Designing a nanobody against an HTH rpiR-type domain-containing protein

The binder covers a mostly helical surface on its target, an HTH rpiR-type domain-containing protein, where nonpolar and charged side chains lie close together. All structures and binding effects described here are computed, not measured.

Target: MFLKNLKQHYDRLSVNEQEVIDYLMRQKEIESLTLKTISNELFISSSTVIRACKKLGYQTYNELRYDLRLSKELKKIKPS

Starting nanobody: EVQLVESGGGLVQAGGSLRLSCVASGIDISDNSLAWYRQPPGNERDWVATIIEDLLLYADSVKGRFTVSRDNAKNTLYLQMNSLEPEDTATYYCWDFGGKIWGQGTLVTVSS

This is the structural model for those sequences.
Amino acid sequence: MFLKNLKQHYDRLSVNEQEVIDYLMRQKEIESLTLKTISNELFISSSTVIRACKKLGYQTYNELRYDLRLSKELKKIKPS
Amino acid sequence: EVQLVESGGGLVQAGGSLRLSCVASGIDISDNSLAWYRQPPGNERDWVATIIEDLLLYADSVKGRFTVSRDNAKNTLYLQMNSLEPEDTATYYCWDFGGKIWGQGTLVTVSS
């Protein structure tokens, strides 16, 4: 579960890695977002995006994106 | 122009409380993610807390003692610090993720 991973590991993220996660959480649609698009939008290297994913416990960006998408869908169903 | 101005720091005895304020201008804090960081004397800046929409995240060292809140009408982010310890002595900074901007900092000194 993305929110559990985030709460457990957020303090391990650098400021730039936190910016990546903040950006992704605020997007309404993330399925079209690639490492390249994120890097270009934030002026942050693709390796920073990958490090953020790994620090949160994901092996790849696609794994993080999948789990984050599920978390966003559950948020629509449950009041937070 | 985006600006963040921290205030509320000072000298307090261990076990005491302080409330820090971060007043924003040039942004609407209700639309932005914000964080508190602190820099102990002679050390690097450490993450303290983040607010993303309705999600609140705290460093393990401050959980249960510090509370982040915001007042959208005053465009202000708060950090309520309770049960202060000497290890909490630091300059506290407000950070805006959207604008990538820091405030000037406010010094908190906790005496034993």

Numbering is sequential along each chain. At the start, the binder's framework meets target Y10, V15 and Q18, while its loops CDR1, CDR2 and CDR3 reach target D22, M25 and E19, respectively. Each variant edits the running best, initially the starting nanobody.

Q: Is T to V at position 50, in CDR2, likely to harm binding?

A: Yes, it is predicted to be very harmful. Binder T50 rests against target Y10 and hydrogen-bonds to it. Valine is similar in size but yields no reliable bound structure, suggesting that the hydroxyl matters.

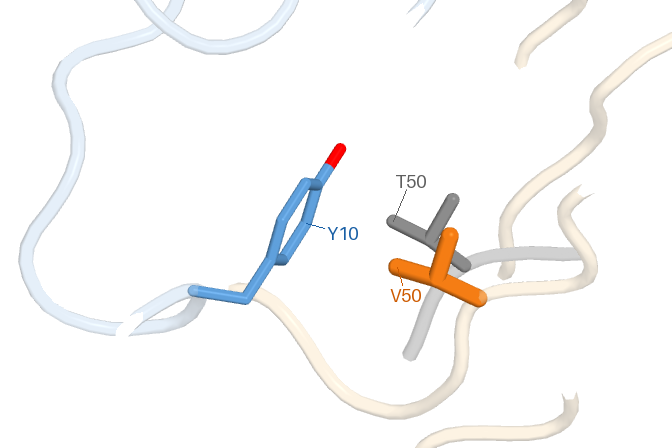
T to V at position 50, with the old side chain gray, the new one orange and target Y10 blue. The close-ups each come from a single predicted structure, whose polar contacts are dashed; some don't hold up in repeat predictions, and the text doesn't count them.

Q: Does S to L at position 33, in CDR1, weaken or strengthen binding?

A: It greatly weakens predicted binding. Binder S33 hydrogen-bonds to target D22, whereas the leucine variant cannot be placed with confidence. A bulky nonpolar group probably suits this polar spot poorly.

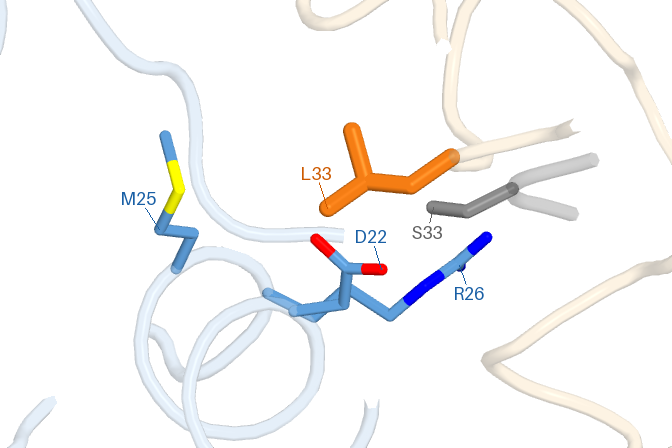
S to L at position 33, with target D22, M25 and R26.

Q: How would you characterise the outcome of F to L at position 97, in CDR3?

A: Predicted binding is about unchanged, and the running best stays. Leucine keeps phenylalanine's packing against target Q18 and D22 but not E19, so the ring appears dispensable.

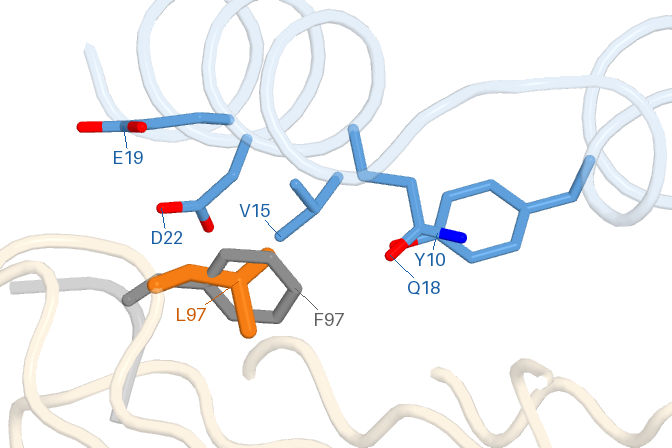
F to L at position 97, with target Q18, E19 and D22.

Q: Should I prioritize E to F at position 53, in CDR2?

A: Yes, predicted binding rises sharply, and this becomes the running best. The binder trades a salt bridge with target K75 for packing against target R26 and the loop residues I77, K78 and P79. Burying a ring against their hydrocarbon portions is probably worth more than the charge pair.

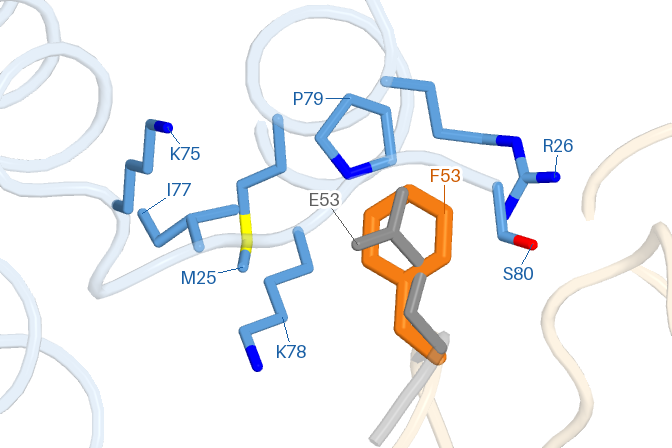
E to F at position 53, with target R26, K75, I77, K78 and P79.

Q: If we swap I to N at position 52, in CDR2, does the binder hold on differently?

A: Yes, its modelled hold is far weaker. Asparagine gains a hydrogen bond to target D22 but gives up isoleucine's contact with target M25. The polar bond apparently cannot replace that nonpolar packing.

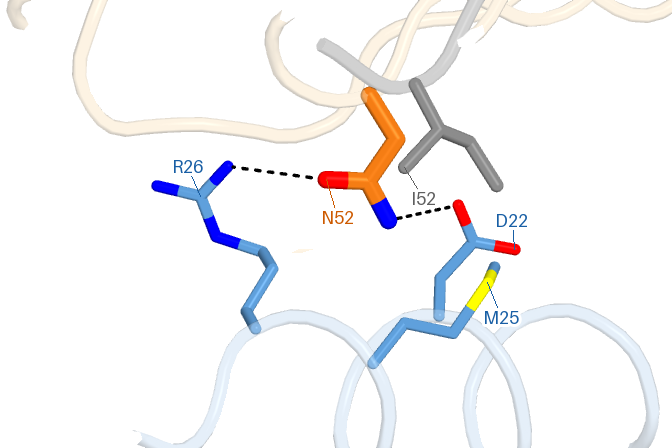
I to N at position 52, with target D22, M25 and R26.

Q: What would you expect from T to E at position 50?

A: Expect much weaker binding. Glutamate, like threonine, both touches and hydrogen-bonds to target Y10, but it brings a negative charge near target D22. Repulsion is the likely cost, so a hydrogen bond alone seems insufficient here.

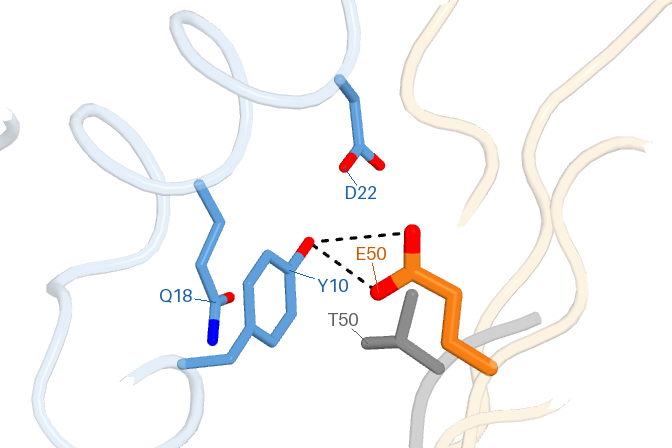
T to E at position 50, with target Y10, Q18 and D22.

Q: Is N to H at position 32, in CDR1, together with F to A at position 53 likely to be harmful?

A: Yes, the predicted loss is large. Histidine loses asparagine's faint contact with target R26, and alanine only grazes target I77 and K78, although binder I52 gains packing against target D22. Losing the ring plausibly contributes, but this variant cannot separate the edits.

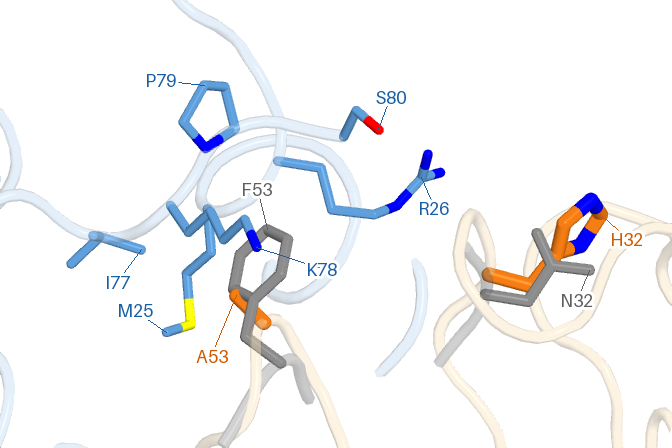
N to H at position 32 and F to A at position 53, with target R26, I77, K78 and P79.

Q: Does T to I at position 50 plus F to V at position 53 weaken or strengthen binding?

A: It severely weakens computed binding, and no dependable complex emerges. The hydroxyl that bonds to target Y10 and the ring that lies against the target loop both go, and either loss could be responsible.

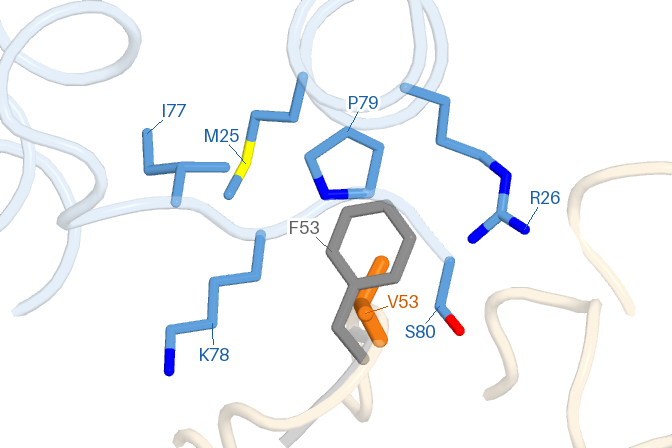
F to V at position 53, laid onto the earlier design's pose, with target R26, I77, K78 and P79.

Q: How would you describe the outcome of L to R at position 57, in CDR2?

A: Predicted binding is badly impaired. Binder L57 nestles against target L6, K7 and Y10, while arginine leaves the binder's placement uncertain. A long, positive side chain probably fits poorly on a largely nonpolar patch beside a lysine.

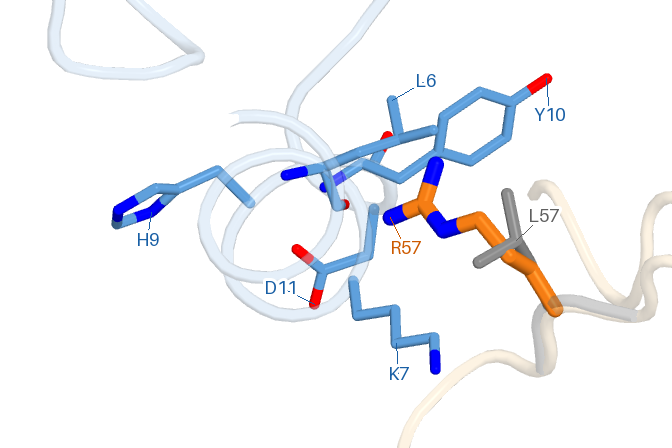
L to R at position 57, laid onto the earlier design's pose, with target L6, K7 and Y10.

Q: Should I prioritize S to D at position 33?

A: No, predicted binding falls steeply. In the running best, binder S33 hydrogen-bonds to both target D22 and R26. Aspartate gives no trustworthy bound arrangement, perhaps because repulsion from D22 outweighs any attraction to R26.

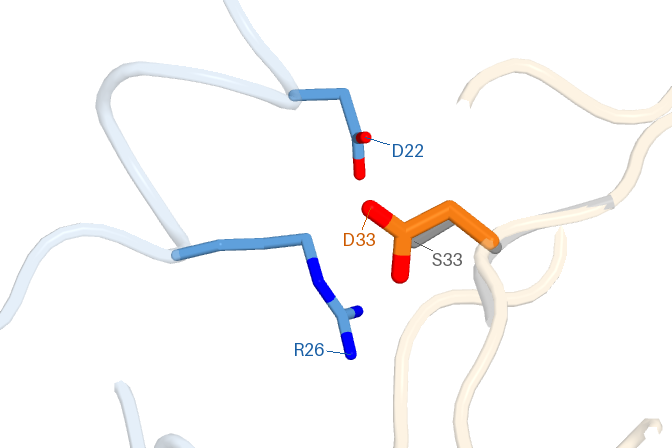
S to D at position 33, laid onto the earlier design's pose, with target D22 and R26.

Q: If we swap F to G at position 53, does the binder's hold change?

A: Yes, it is predicted to loosen. Glycine makes no lasting contact where the ring meets target R26, I77, K78 and P79, which supports the idea that this packing helps.

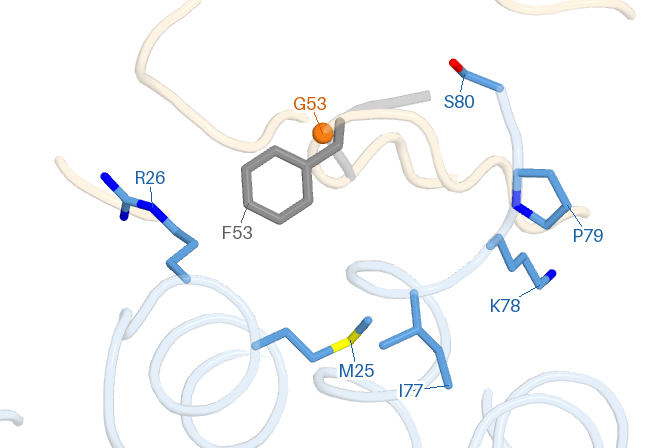
F to G at position 53, with target R26, I77, K78 and P79.

Q: What would you expect from L to I at position 55, in CDR2?

A: Expect stronger binding, and this variant becomes the running best. Leucine only brushes target L3, L6, K7 and M25, whereas isoleucine settles against L3. Branching nearer the backbone may turn glancing contacts into a snug nonpolar fit.

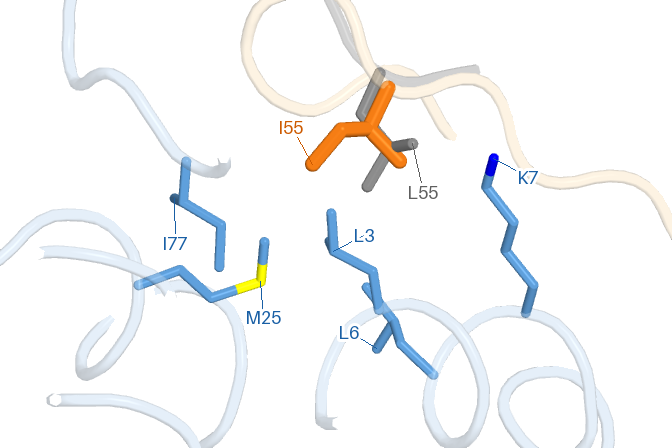
L to I at position 55, with target L3, L6, K7 and M25.

Q: Is F to M at position 53 likely to harm binding?

A: Yes, it is predicted to be harmful. Binder F53 now lies against target M25 as well as R26 and the loop. Methionine merely skims target M25 and K75, and binder S33 loses its hydrogen bond to target R26. A flexible nonpolar chain seems a poor substitute for a flat ring.

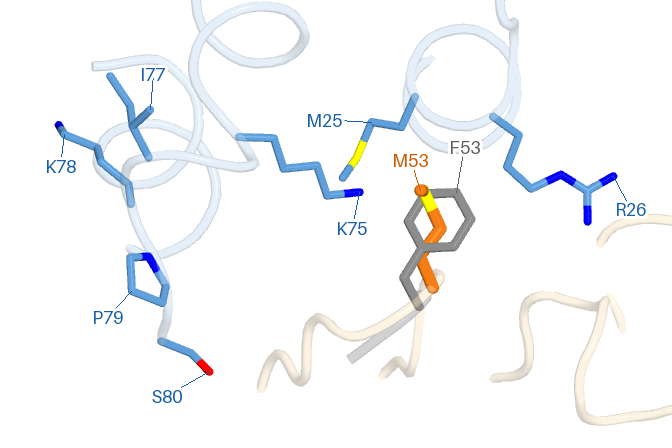
F to M at position 53, with target M25, R26, K75 and I77.

Q: Does N to H at position 32 combined with F to L at position 97 weaken or strengthen binding?

A: It strengthens predicted binding, and both edits join the running best. Binder H32 hydrogen-bonds through its backbone to target R26, which asparagine hardly reaches. Binder L97 keeps contact with target Q18 and D22 and lets go of E19. The leucine edit alone is about neutral in the starting design, hinting at a role for histidine, but neither edit is isolated in this background.

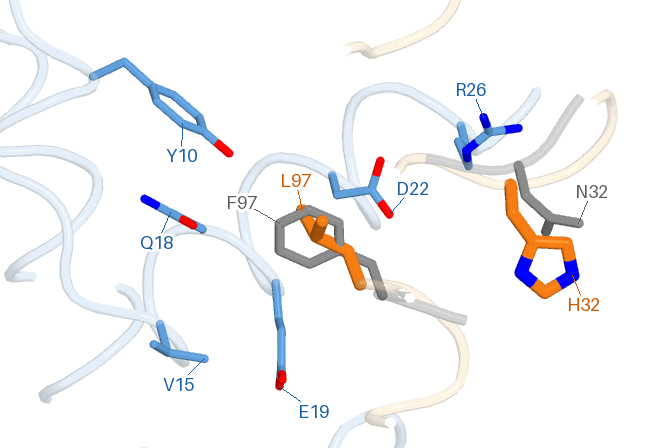
N to H at position 32 and F to L at position 97, with target Q18, E19, D22 and R26.

Q: How would you characterise the outcome of F to H at position 53?

A: Predicted binding is impaired. Histidine hydrogen-bonds to the backbone of target K78 but lacks phenylalanine's broad packing, and binder H32 loses its backbone bond to target R26. A smaller, more polar ring apparently serves less well.

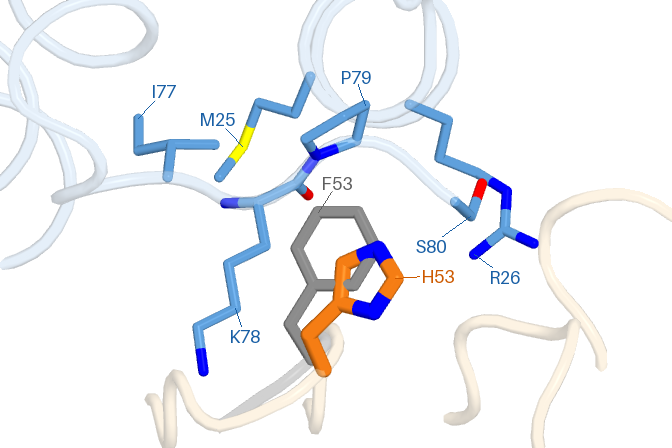
F to H at position 53, with target M25, R26, I77, K78 and P79.

Q: Should I prioritize L to K at position 97?

A: No, computed binding drops greatly. Leucine sits against target Q18 and D22, while lysine produces no convincing complex. Although D22 offers an opposite charge, burying lysine's charged tip may cost more than pairing returns.

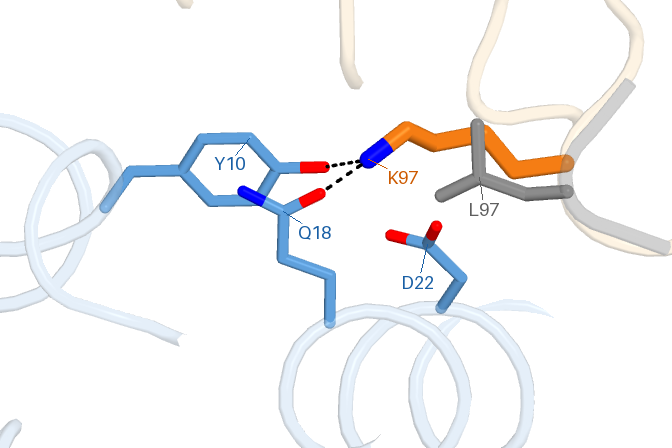
L to K at position 97, with target Y10, Q18 and D22.

Q: If we swap I to Y at position 52, does the binder hold on differently?

A: Yes, its predicted hold is much weaker. Tyrosine keeps contact with target M25, adds packing against target Y10 and D22, and hydrogen-bonds to Y10. However, binder T50 loses its hydrogen bond to target Y10, and binder H32 and S33 lose theirs to target R26. The larger side chain seems to gain contacts at its neighbours' expense.

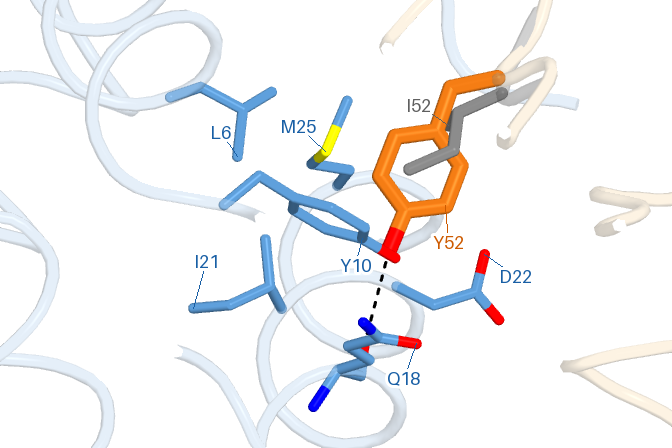
I to Y at position 52, with target Y10, D22 and M25.

The overall best design carries N to H at position 32, E to F at position 53, L to I at position 55 and F to L at position 97. It is predicted to bind far better than the start, with a confidently modelled interface.

Final nanobody: EVQLVESGGGLVQAGGSLRLSCVASGIDISDHSLAWYRQPPGNERDWVATIIFDILLYADSVKGRFTVSRDNAKNTLYLQMNSLEPEDTATYYCWDLGGKIWGQGTLVTVSS

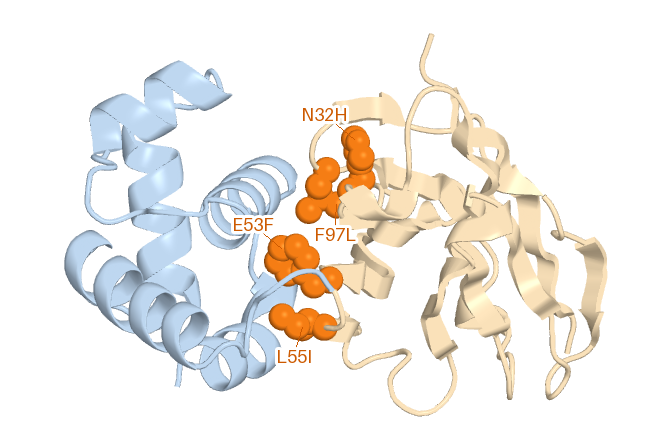
The final complex, with the target pale blue, the binder pale orange and side chains that differ from the start as orange spheres.

For this target, the predictions favor small, neutral hydrogen-bonding side chains alongside well-fitted nonpolar ones. Binder S33 bonds to target D22 and R26, the backbone at binder H32 also reaches R26, and binder T50 bonds to target Y10. Phenylalanine is the best residue tried at position 53, covering target M25, R26 and the loop from I77 to P79. Medium-sized nonpolar residues suit binder position 52 against target M25, 55 against L3, and 57 against L6, K7 and Y10, while 97 accepts leucine or phenylalanine. Binder Y37, W47, W95 and K100 also contact the target, though no variant tests them.

The predictions argue against replacing the hydroxyl at binder position 33 or 50 with a nonpolar or acidic group, placing a positive charge at 57 or 97, making 52 polar or bulky, and giving up the large nonpolar ring at 53.